# Fitting a nanobody to a HigA antidote protein

The surface this nanobody covers is made of helices and loops, with hydrophobic side chains lying among charged ones. It belongs to a bacterial addiction module antidote protein of the HigA family. All structures and binding outcomes here are computed predictions, not measurements.

Target sequence: MTQKNKLPPVHPGEILKHDILPEAGLSVTAAAKALGISRQMLHDILAGRKPLSAVMCLKLSRLFGSTPEFWMRLQAAHDLKMAEQDKKIMALVAKITPVNVGKDVHA

Starting nanobody: EVQLVESGGGLVQPGRSLTLSCAASGFTVSRRLMGWYRQAPGKQRELVAAIINDVKFYIDSVRGRFTISRDNAKNSIYLQMNSLRPEDTALYYCARAILLPGSTGSRSYWGQGTQVTVSS

In silico complex, binder last:
Amino acid sequence: MTQKNKLPPVHPGEILKHDILPEAGLSVTAAAKALGISRQMLHDILAGRKPLSAVMCLKLSRLFGSTPEFWMRLQAAHDLKMAEQDKKIMALVAKITPVNVGKDVHA
Amino acid sequence: EVQLVESGGGLVQPGRSLTLSCAASGFTVSRRLMGWYRQAPGKQRELVAAIINDVKFYIDSVRGRFTISRDNAKNSIYLQMNSLRPEDTALYYCARAILLPGSTGSRSYWGQGTQVTVSS
Repeated sequence: MTQKNKLPPVHPGEILKHDILPEAGLSVTAAAKALGISRQMLHDILAGRKPLSAVMCLKLSRLFGSTPEFWMRLQAAHDLKMAEQDKKIMALVAKITPVNVGKDVHA
Repeated sequence: EVQLVESGGGLVQPGRSLTLSCAASGFTVSRRLMGWYRQAPGKQRELVAAIINDVKFYIDSVRGRFTISRDNAKNSIYLQMNSLRPEDTALYYCARAILLPGSTGSRSYWGQGTQVTVSS
């Protein structure tokens, strides 16, 4: 049975692009300068082409006032969902045998 | 057309619980960073909690007491409020959340809200 295509998970860059930057009134140029990164790097993040690193999560939380943990968790959830949607990855995972720590035979 | 309808508010004593509901139409709540805001009399609207991809955010004053959740089948979000305090008294709104300190959510659509009053 063919698995239906699923909507891609929301990338943290989409939240920055559509919600955070407009509300803060920051251009991409101004935000990139404030974050100490290139405009191209920020464009790639906003487009969902590059992930948030731990360092970037610290910078985002400092600049915008959320927490680094929120941004890290959002990126992790996105990455996990993307991997779950990749049939080659899931085929490799399916070959792994779960560890059986056994049970007490006297129980 | 986008609509957000809040419900579940009321008058309760300190220490009690309430569950707020928000029914959305005109968009899919699971595709947006959704949240609960509150506005006390004479104060600016403040974000309280937010959710996306089952990742949840809370302001410090409600962490451990409030829980945000989402029901995709009902296109709804909820706020379970436990251990309520008088300072939680406010008009509560659901909306697209904006994770900026001090943001009033100026780019969000707003409903009528639901009043929560915590008083002896």

Numbering runs sequentially along each chain and follows no antibody scheme. Of the nanobody's three binding loops, CDR1 meets target Leu7, Ile15 and Asp19, CDR2 covers target Val10, Phe70 and Leu74, and CDR3 reaches target Glu23 and Phe64.

Each mutant is built on and compared with the baseline, the best design so far. Its swaps are carried forward only if predicted binding improves.

## CDR3 and CDR1 against the target's loops

When proline 101 to leucine is modeled, the complex is essentially unaffected. In CDR3, Pro101 rests against target Phe64 and Gly65, whereas leucine only grazes Phe64. The proline's contacts therefore seem to contribute little.

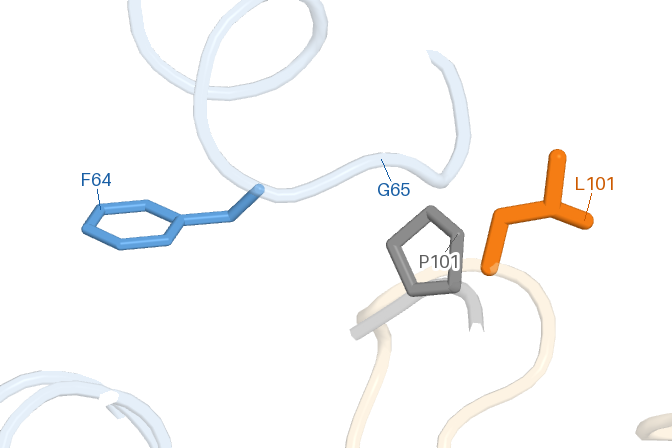
Proline 101 to leucine, with the old side chain in gray, the new one in orange, and target Phe64 and Gly65 in blue. In every panel, a dashed line is a polar contact in that particular model; the discussion ignores those that don't recur across predictions.

With arginine 31 to tryptophan, predicted binding is worse. Arg31 in CDR1 lies against target Leu7 and hydrogen bonds to the backbone of Pro8. Tryptophan keeps Leu7 and adds target Pro9 and Lys81, but loses the bond. The wider contact apparently cannot replace that polar anchor.

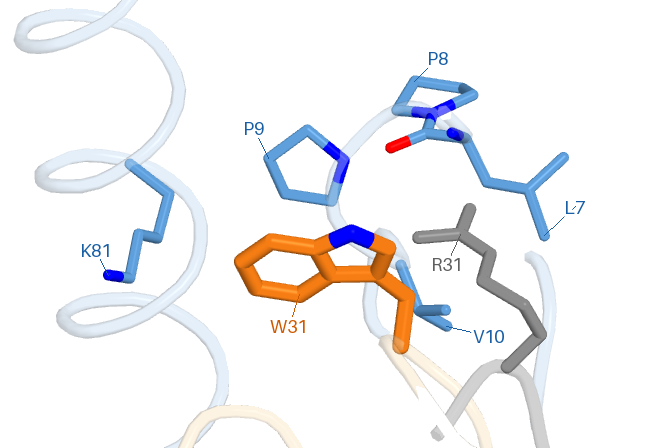
Arginine 31 to tryptophan, beside target Leu7, Pro8, Pro9 and Lys81.

## CDR2 along target Arg73 and Leu74

Lysine 56 to phenylalanine is expected to leave binding about as it is. Lys56 hydrogen bonds to target Arg73 through its own backbone. Phenylalanine loses this bond and merely brushes target Phe70 and Arg73, so its ring finds little to settle against.

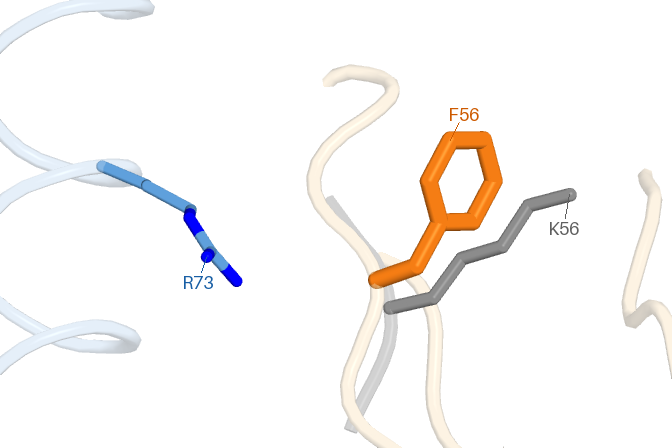
Lysine 56 to phenylalanine, near target Arg73.

The isoleucine 52 to valine swap boosts predicted affinity. Isoleucine touches target Val10 and Leu74, and valine, though one carbon smaller, also reaches Ile15. Binder Arg31 gains contact with Val10, while binder Arg96 loses its salt bridge to target Asp19. The smaller side chain may let the loop sit more snugly on this hydrophobic patch. Val52 enters the baseline.

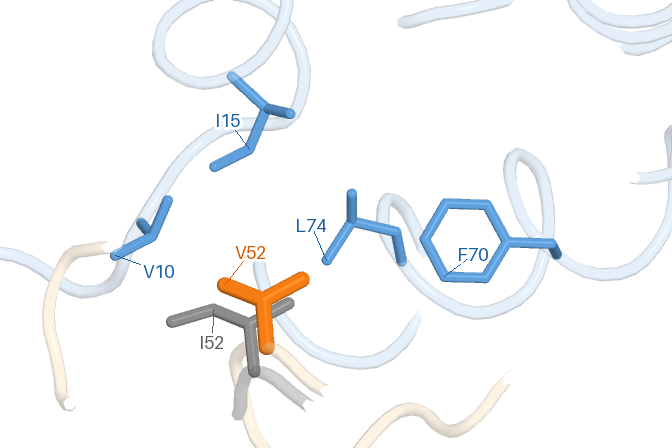
Isoleucine 52 to valine, among target Val10, Ile15, Phe70 and Leu74.

When lysine 56 to leucine is modeled, the complex is destabilized. The backbone bond to target Arg73 gives way to a glancing contact. Phenylalanine loses the same bond without penalty on the earlier baseline, so the contacts do not explain the difference.

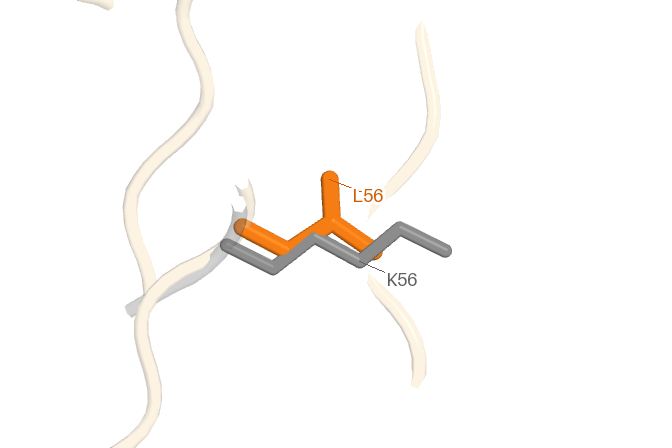
Lysine 56 to leucine, with no target residue close enough to draw.

With asparagine 53 to serine, lysine 56 to threonine and phenylalanine 57 to tyrosine together, predicted binding is better. Position 53 trades a hydrogen bond to the backbone of target Val10 for one to Lys81. Thr56 retains the backbone bond to target Arg73, and Tyr57 stays against target Ser66 and Phe70. No single swap can be credited, and all three join the baseline.

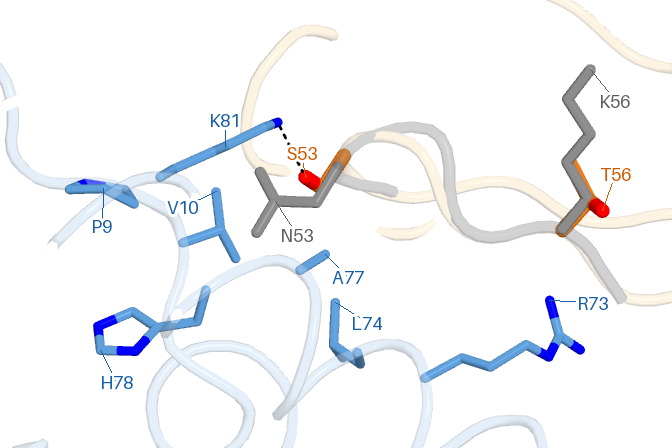
Asparagine 53 to serine and lysine 56 to threonine, with target Val10, Arg73, Leu74 and Lys81.

## Around target Ile20

Isoleucine 98 to glycine is expected to improve binding. Ile98 in CDR3 leans on target Glu23, while glycine hardly reaches Ile20 or Glu23. The gains appear elsewhere: binder Leu99 now meets target Ile20 and Trp71, and binder Arg32 meets target His18. Removing the side chain plausibly gives the neighboring leucine the room or flexibility to settle deeper. Gly98 is carried forward.

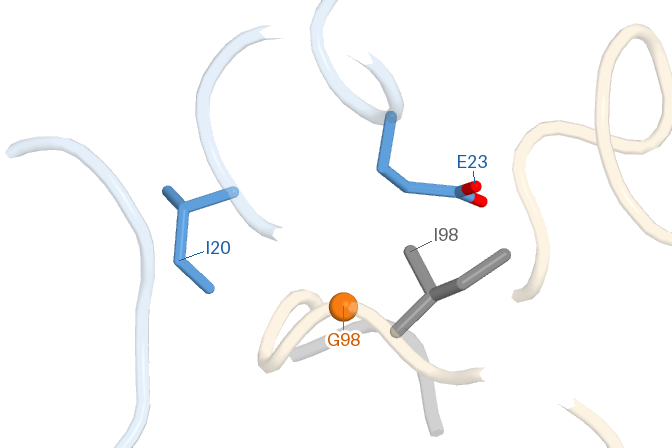
Isoleucine 98 to glycine, near target Ile20 and Glu23.

The leucine 33 to tyrosine swap severely compromises predicted affinity. Leu33 in CDR1 touches target Ile15 and Asp19, bonding to the latter through its own backbone. Tyrosine keeps all this and extends to target Ile20 and Phe70. However, binder Leu99 loses Ile20, and binder Leu100 loses its backbone bond to target Phe64, suggesting that the ring crowds CDR3 out of place.

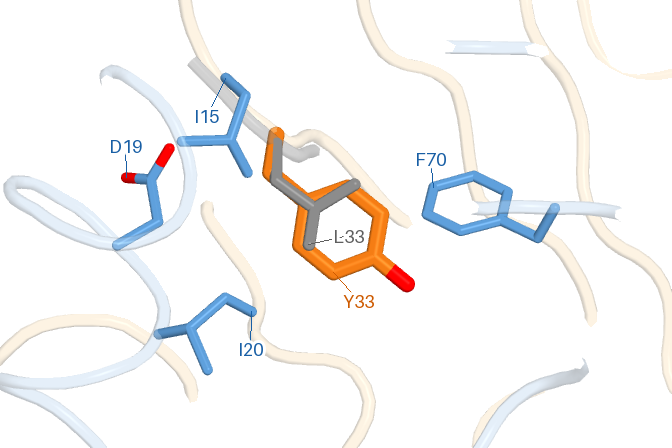
Leucine 33 to tyrosine, among target Ile15, Asp19, Ile20 and Phe70.

## CDR2 on the hydrophobic patch

When valine 52 to tyrosine is modeled, the complex is strongly destabilized. Tyrosine keeps valine's contacts with target Ile15 and Leu74 and adds Val10, which in itself looks harmless. Since valine also outperforms isoleucine, the likely explanation is that space here is tight.

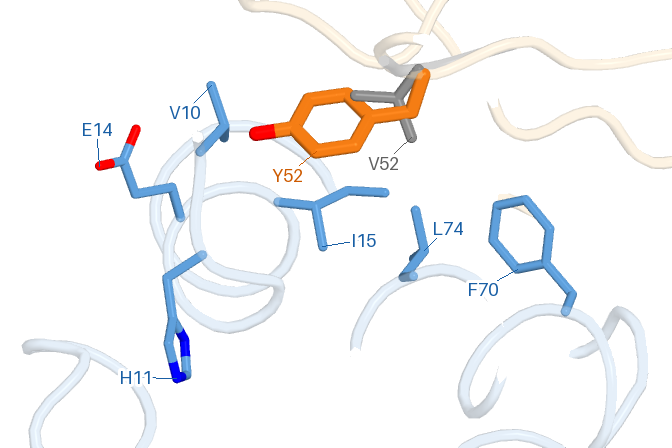
Valine 52 to tyrosine, among target Val10, Ile15, Phe70 and Leu74.

With tyrosine 57 to leucine, computed binding is worse. Both side chains lie against target Ser66 and Phe70, but a flat aromatic ring probably fits Phe70 better than a branched chain does. Farther off, binder Arg32 loses target His18, and binder Thr104 loses a hydrogen bond to target Glu23.

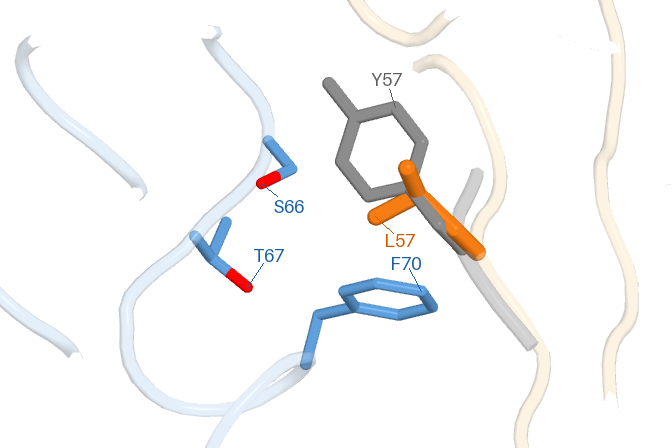
Tyrosine 57 to leucine, beside target Ser66, Thr67 and Phe70.

Combining valine 52 to tyrosine, serine 53 to asparagine and threonine 56 to alanine is expected to weaken binding greatly. Tyr52 adds a hydrogen bond to the backbone of target Val10, and Asn53 keeps the bond to target Lys81. The Ala56 backbone bonds to target Arg73, which Thr56 only skims in this baseline. Tyr52 is the main suspect, given its effect alone, and the added bonds bring no rescue.

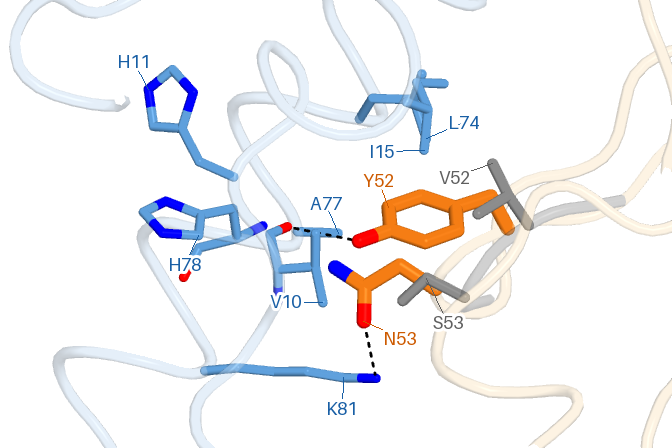
Valine 52 to tyrosine and serine 53 to asparagine, with target Val10, Ile15, Leu74 and Lys81.

## Around target Glu14 and Glu23

The serine 108 to aspartate swap spares predicted affinity. Ser108 in CDR3 has only a faint contact with target Glu23, and aspartate has no lasting partner, as suits a peripheral position. Binder Ser53 also loses its bond to target Lys81, hinting that this bond is dispensable.

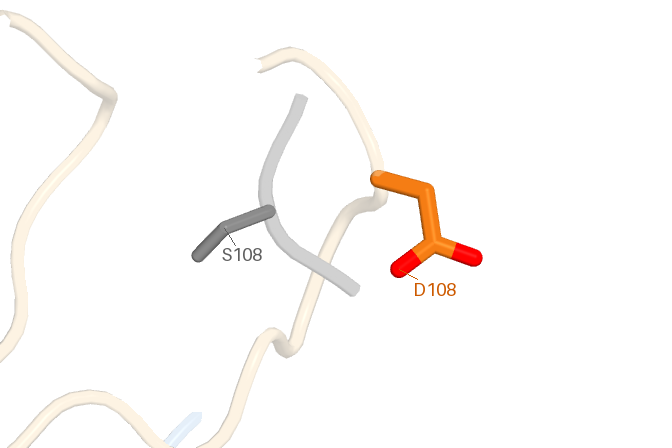
Serine 108 to aspartate, with the old binder overlaid on the new pose and no target residue near enough to draw.

When arginine 31 to glutamine, alanine 97 to valine and arginine 107 to isoleucine are modeled together, the complex is greatly destabilized. In the baseline, Arg31 forms a salt bridge with target Glu14, and Arg107 forms one with target Glu23. Both vanish, although Gln31 still holds target Leu7 and Pro8, and Ile107 still covers target Pro22 and Glu23. Position 97 loses a marginal touch on target Asp19. Lost charge pairing is a plausible cause, but no swap is tested alone.

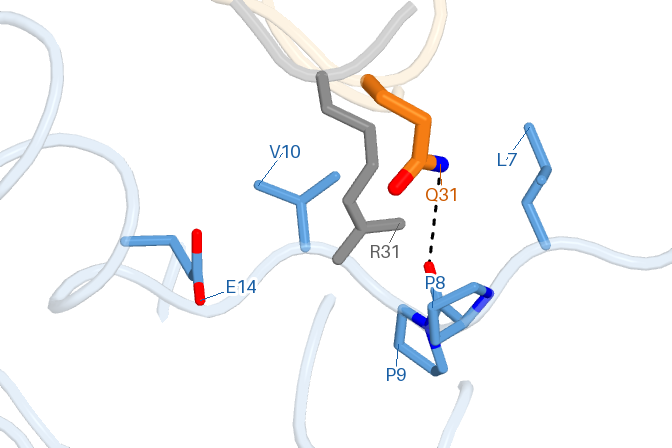
Arginine 31 to glutamine, beside target Leu7, Pro8, Val10 and Glu14.

With leucine 100 to arginine, predicted binding is about the same. Arginine preserves both the packing and the backbone-to-backbone bond with target Phe64, and adds a salt bridge to Glu23. Binder Leu99 meanwhile loses target Trp71, so gains and losses may cancel.

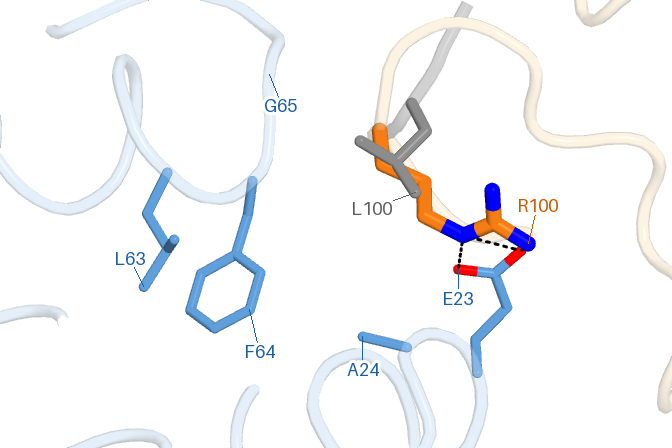
Leucine 100 to arginine, near target Glu23, Leu63 and Phe64.

## Beside target Pro9 and Val10

Serine 53 to tryptophan is expected to weaken binding. Serine's hydrogen bond to target Lys81 is replaced by packing against Pro9, Val10 and Lys81. Because that bond can disappear harmlessly in another mutant, the ring's bulk is the likelier problem.

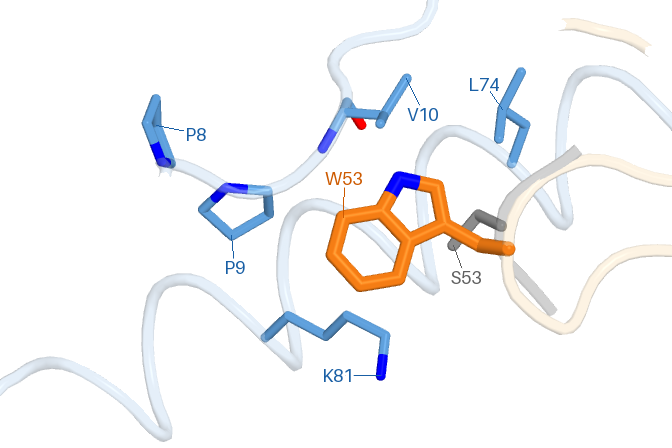
Serine 53 to tryptophan, among target Pro9, Val10 and Lys81.

The arginine 31 to isoleucine swap compromises modeled affinity. Isoleucine makes only light contact with target Pro8, Val10 and Ile15, giving up the Leu7 packing, the Pro8 hydrogen bond and the Glu14 salt bridge. Together with the tryptophan result, this suggests that the site rewards arginine's long stem and charged tip.

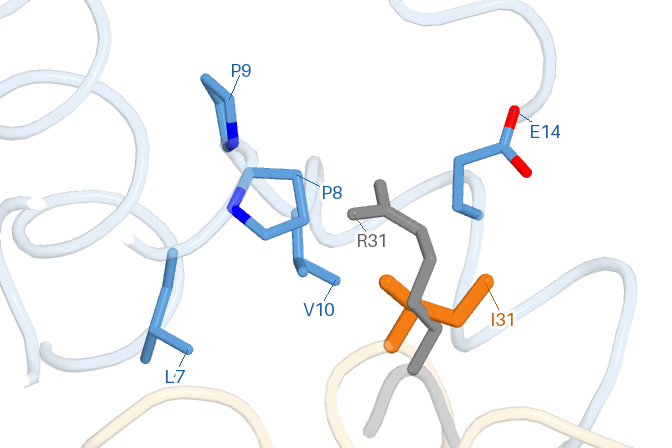
Arginine 31 to isoleucine, beside target Leu7, Pro8, Val10 and Glu14.

## From target Lys81 to Ser66

When valine 29 to phenylalanine, serine 53 to aspartate and glycine 102 to tyrosine are modeled together, the complex is largely unaffected. Asp53 turns the hydrogen bond with target Lys81 into a salt bridge. Position 29 stays clear of the target, and position 102 goes from no stable contact to skimming target Glu23. The new charge pair brings no net gain in this combination.

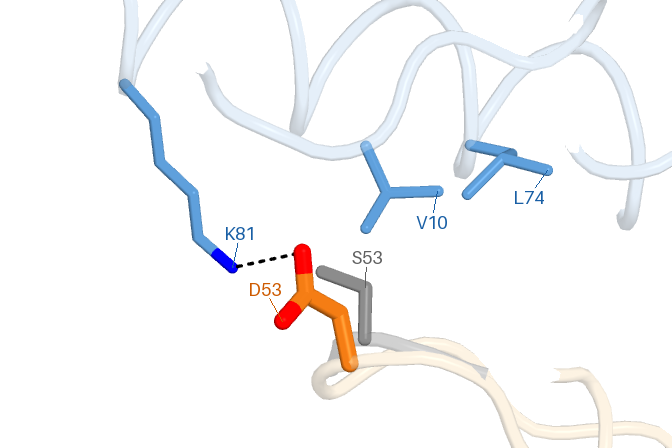
Serine 53 to aspartate, with target Val10, Leu74 and Lys81.

With tyrosine 57 to aspartate, predicted binding is worse. Aspartate hydrogen bonds to target Ser66 but abandons Phe70, a hydrophobic surface poorly suited to a small charged group. As leucine also falls short here, an aromatic ring appears to matter.

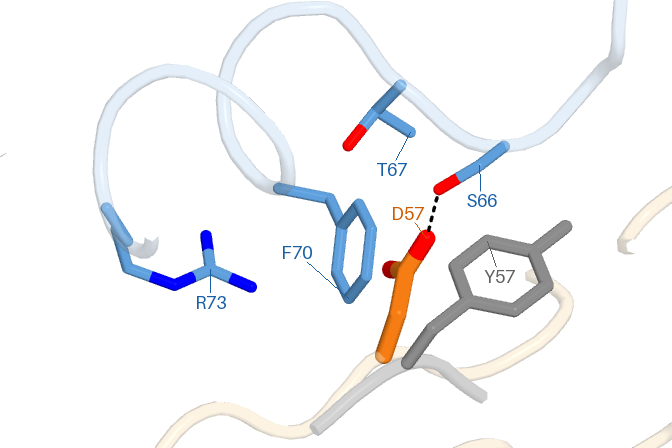
Tyrosine 57 to aspartate, beside target Ser66, Thr67, Phe70 and Arg73.

Valine 55 to serine is expected to leave binding much as it is. Serine retains valine's contacts with target Phe70, Arg73 and Leu74 and adds a hydrogen bond to the Phe70 backbone. That bond may compensate for the smaller hydrophobic surface.

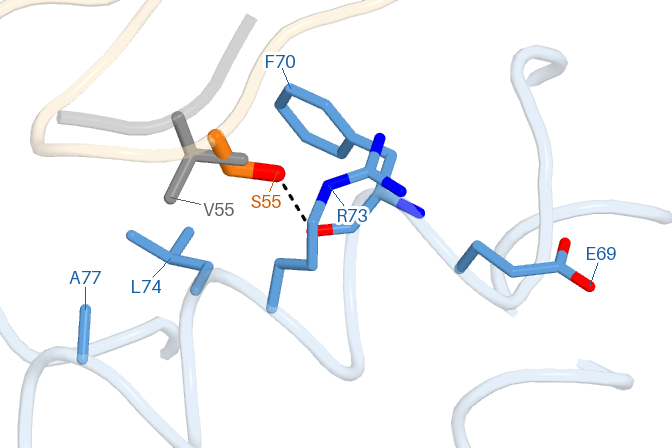
Valine 55 to serine, among target Phe70, Arg73 and Leu74.

## The whole interface

The best design carries isoleucine 52 to valine, asparagine 53 to serine, lysine 56 to threonine, phenylalanine 57 to tyrosine and isoleucine 98 to glycine. It is predicted to bind far better than the start, and its interface is modeled with confidence.

Final nanobody: EVQLVESGGGLVQPGRSLTLSCAASGFTVSRRLMGWYRQAPGKQRELVAAIVSDVTYYIDSVRGRFTISRDNAKNSIYLQMNSLRPEDTALYYCARAGLLPGSTGSRSYWGQGTQVTVSS

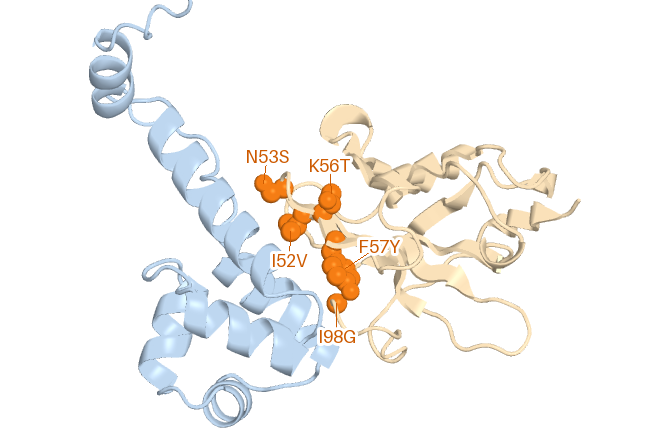
The final complex, with the target in pale blue, the binder in pale orange and the side chains that differ from the start as orange spheres.

In CDR1, the predictions favor arginine at 31, which links target Leu7, Pro8, Val10 and Glu14, and leucine at 33 against target Ile15 and Asp19. In CDR2, they favor a compact hydrophobic residue at 52 on target Ile15 and Leu74, a small polar one at 53, and an aromatic ring at 57 on target Phe70. Binder Asp54 pairs with target Lys81, though no mutant tests it.

In CDR3, they favor glycine at 98, with Leu99 lying against target Ile20, Phe70 and Trp71. The backbone at 100 holds target Phe64, while Thr104 and Arg107 engage target Glu23. Binder positions 55, 100, 101 and 108 each tolerate the alternative tried.

The predictions argue most strongly against tyrosine at binder positions 33 and 52, and against the combined swap that removes Arg31 and Arg107. They also disfavor hydrophobic replacements at 31, tryptophan at 53, leucine at 56 and loss of the ring at 57. On this surface, a side chain that fits its space and leaves room for its neighbors tends to fare better than one that simply touches more of the target.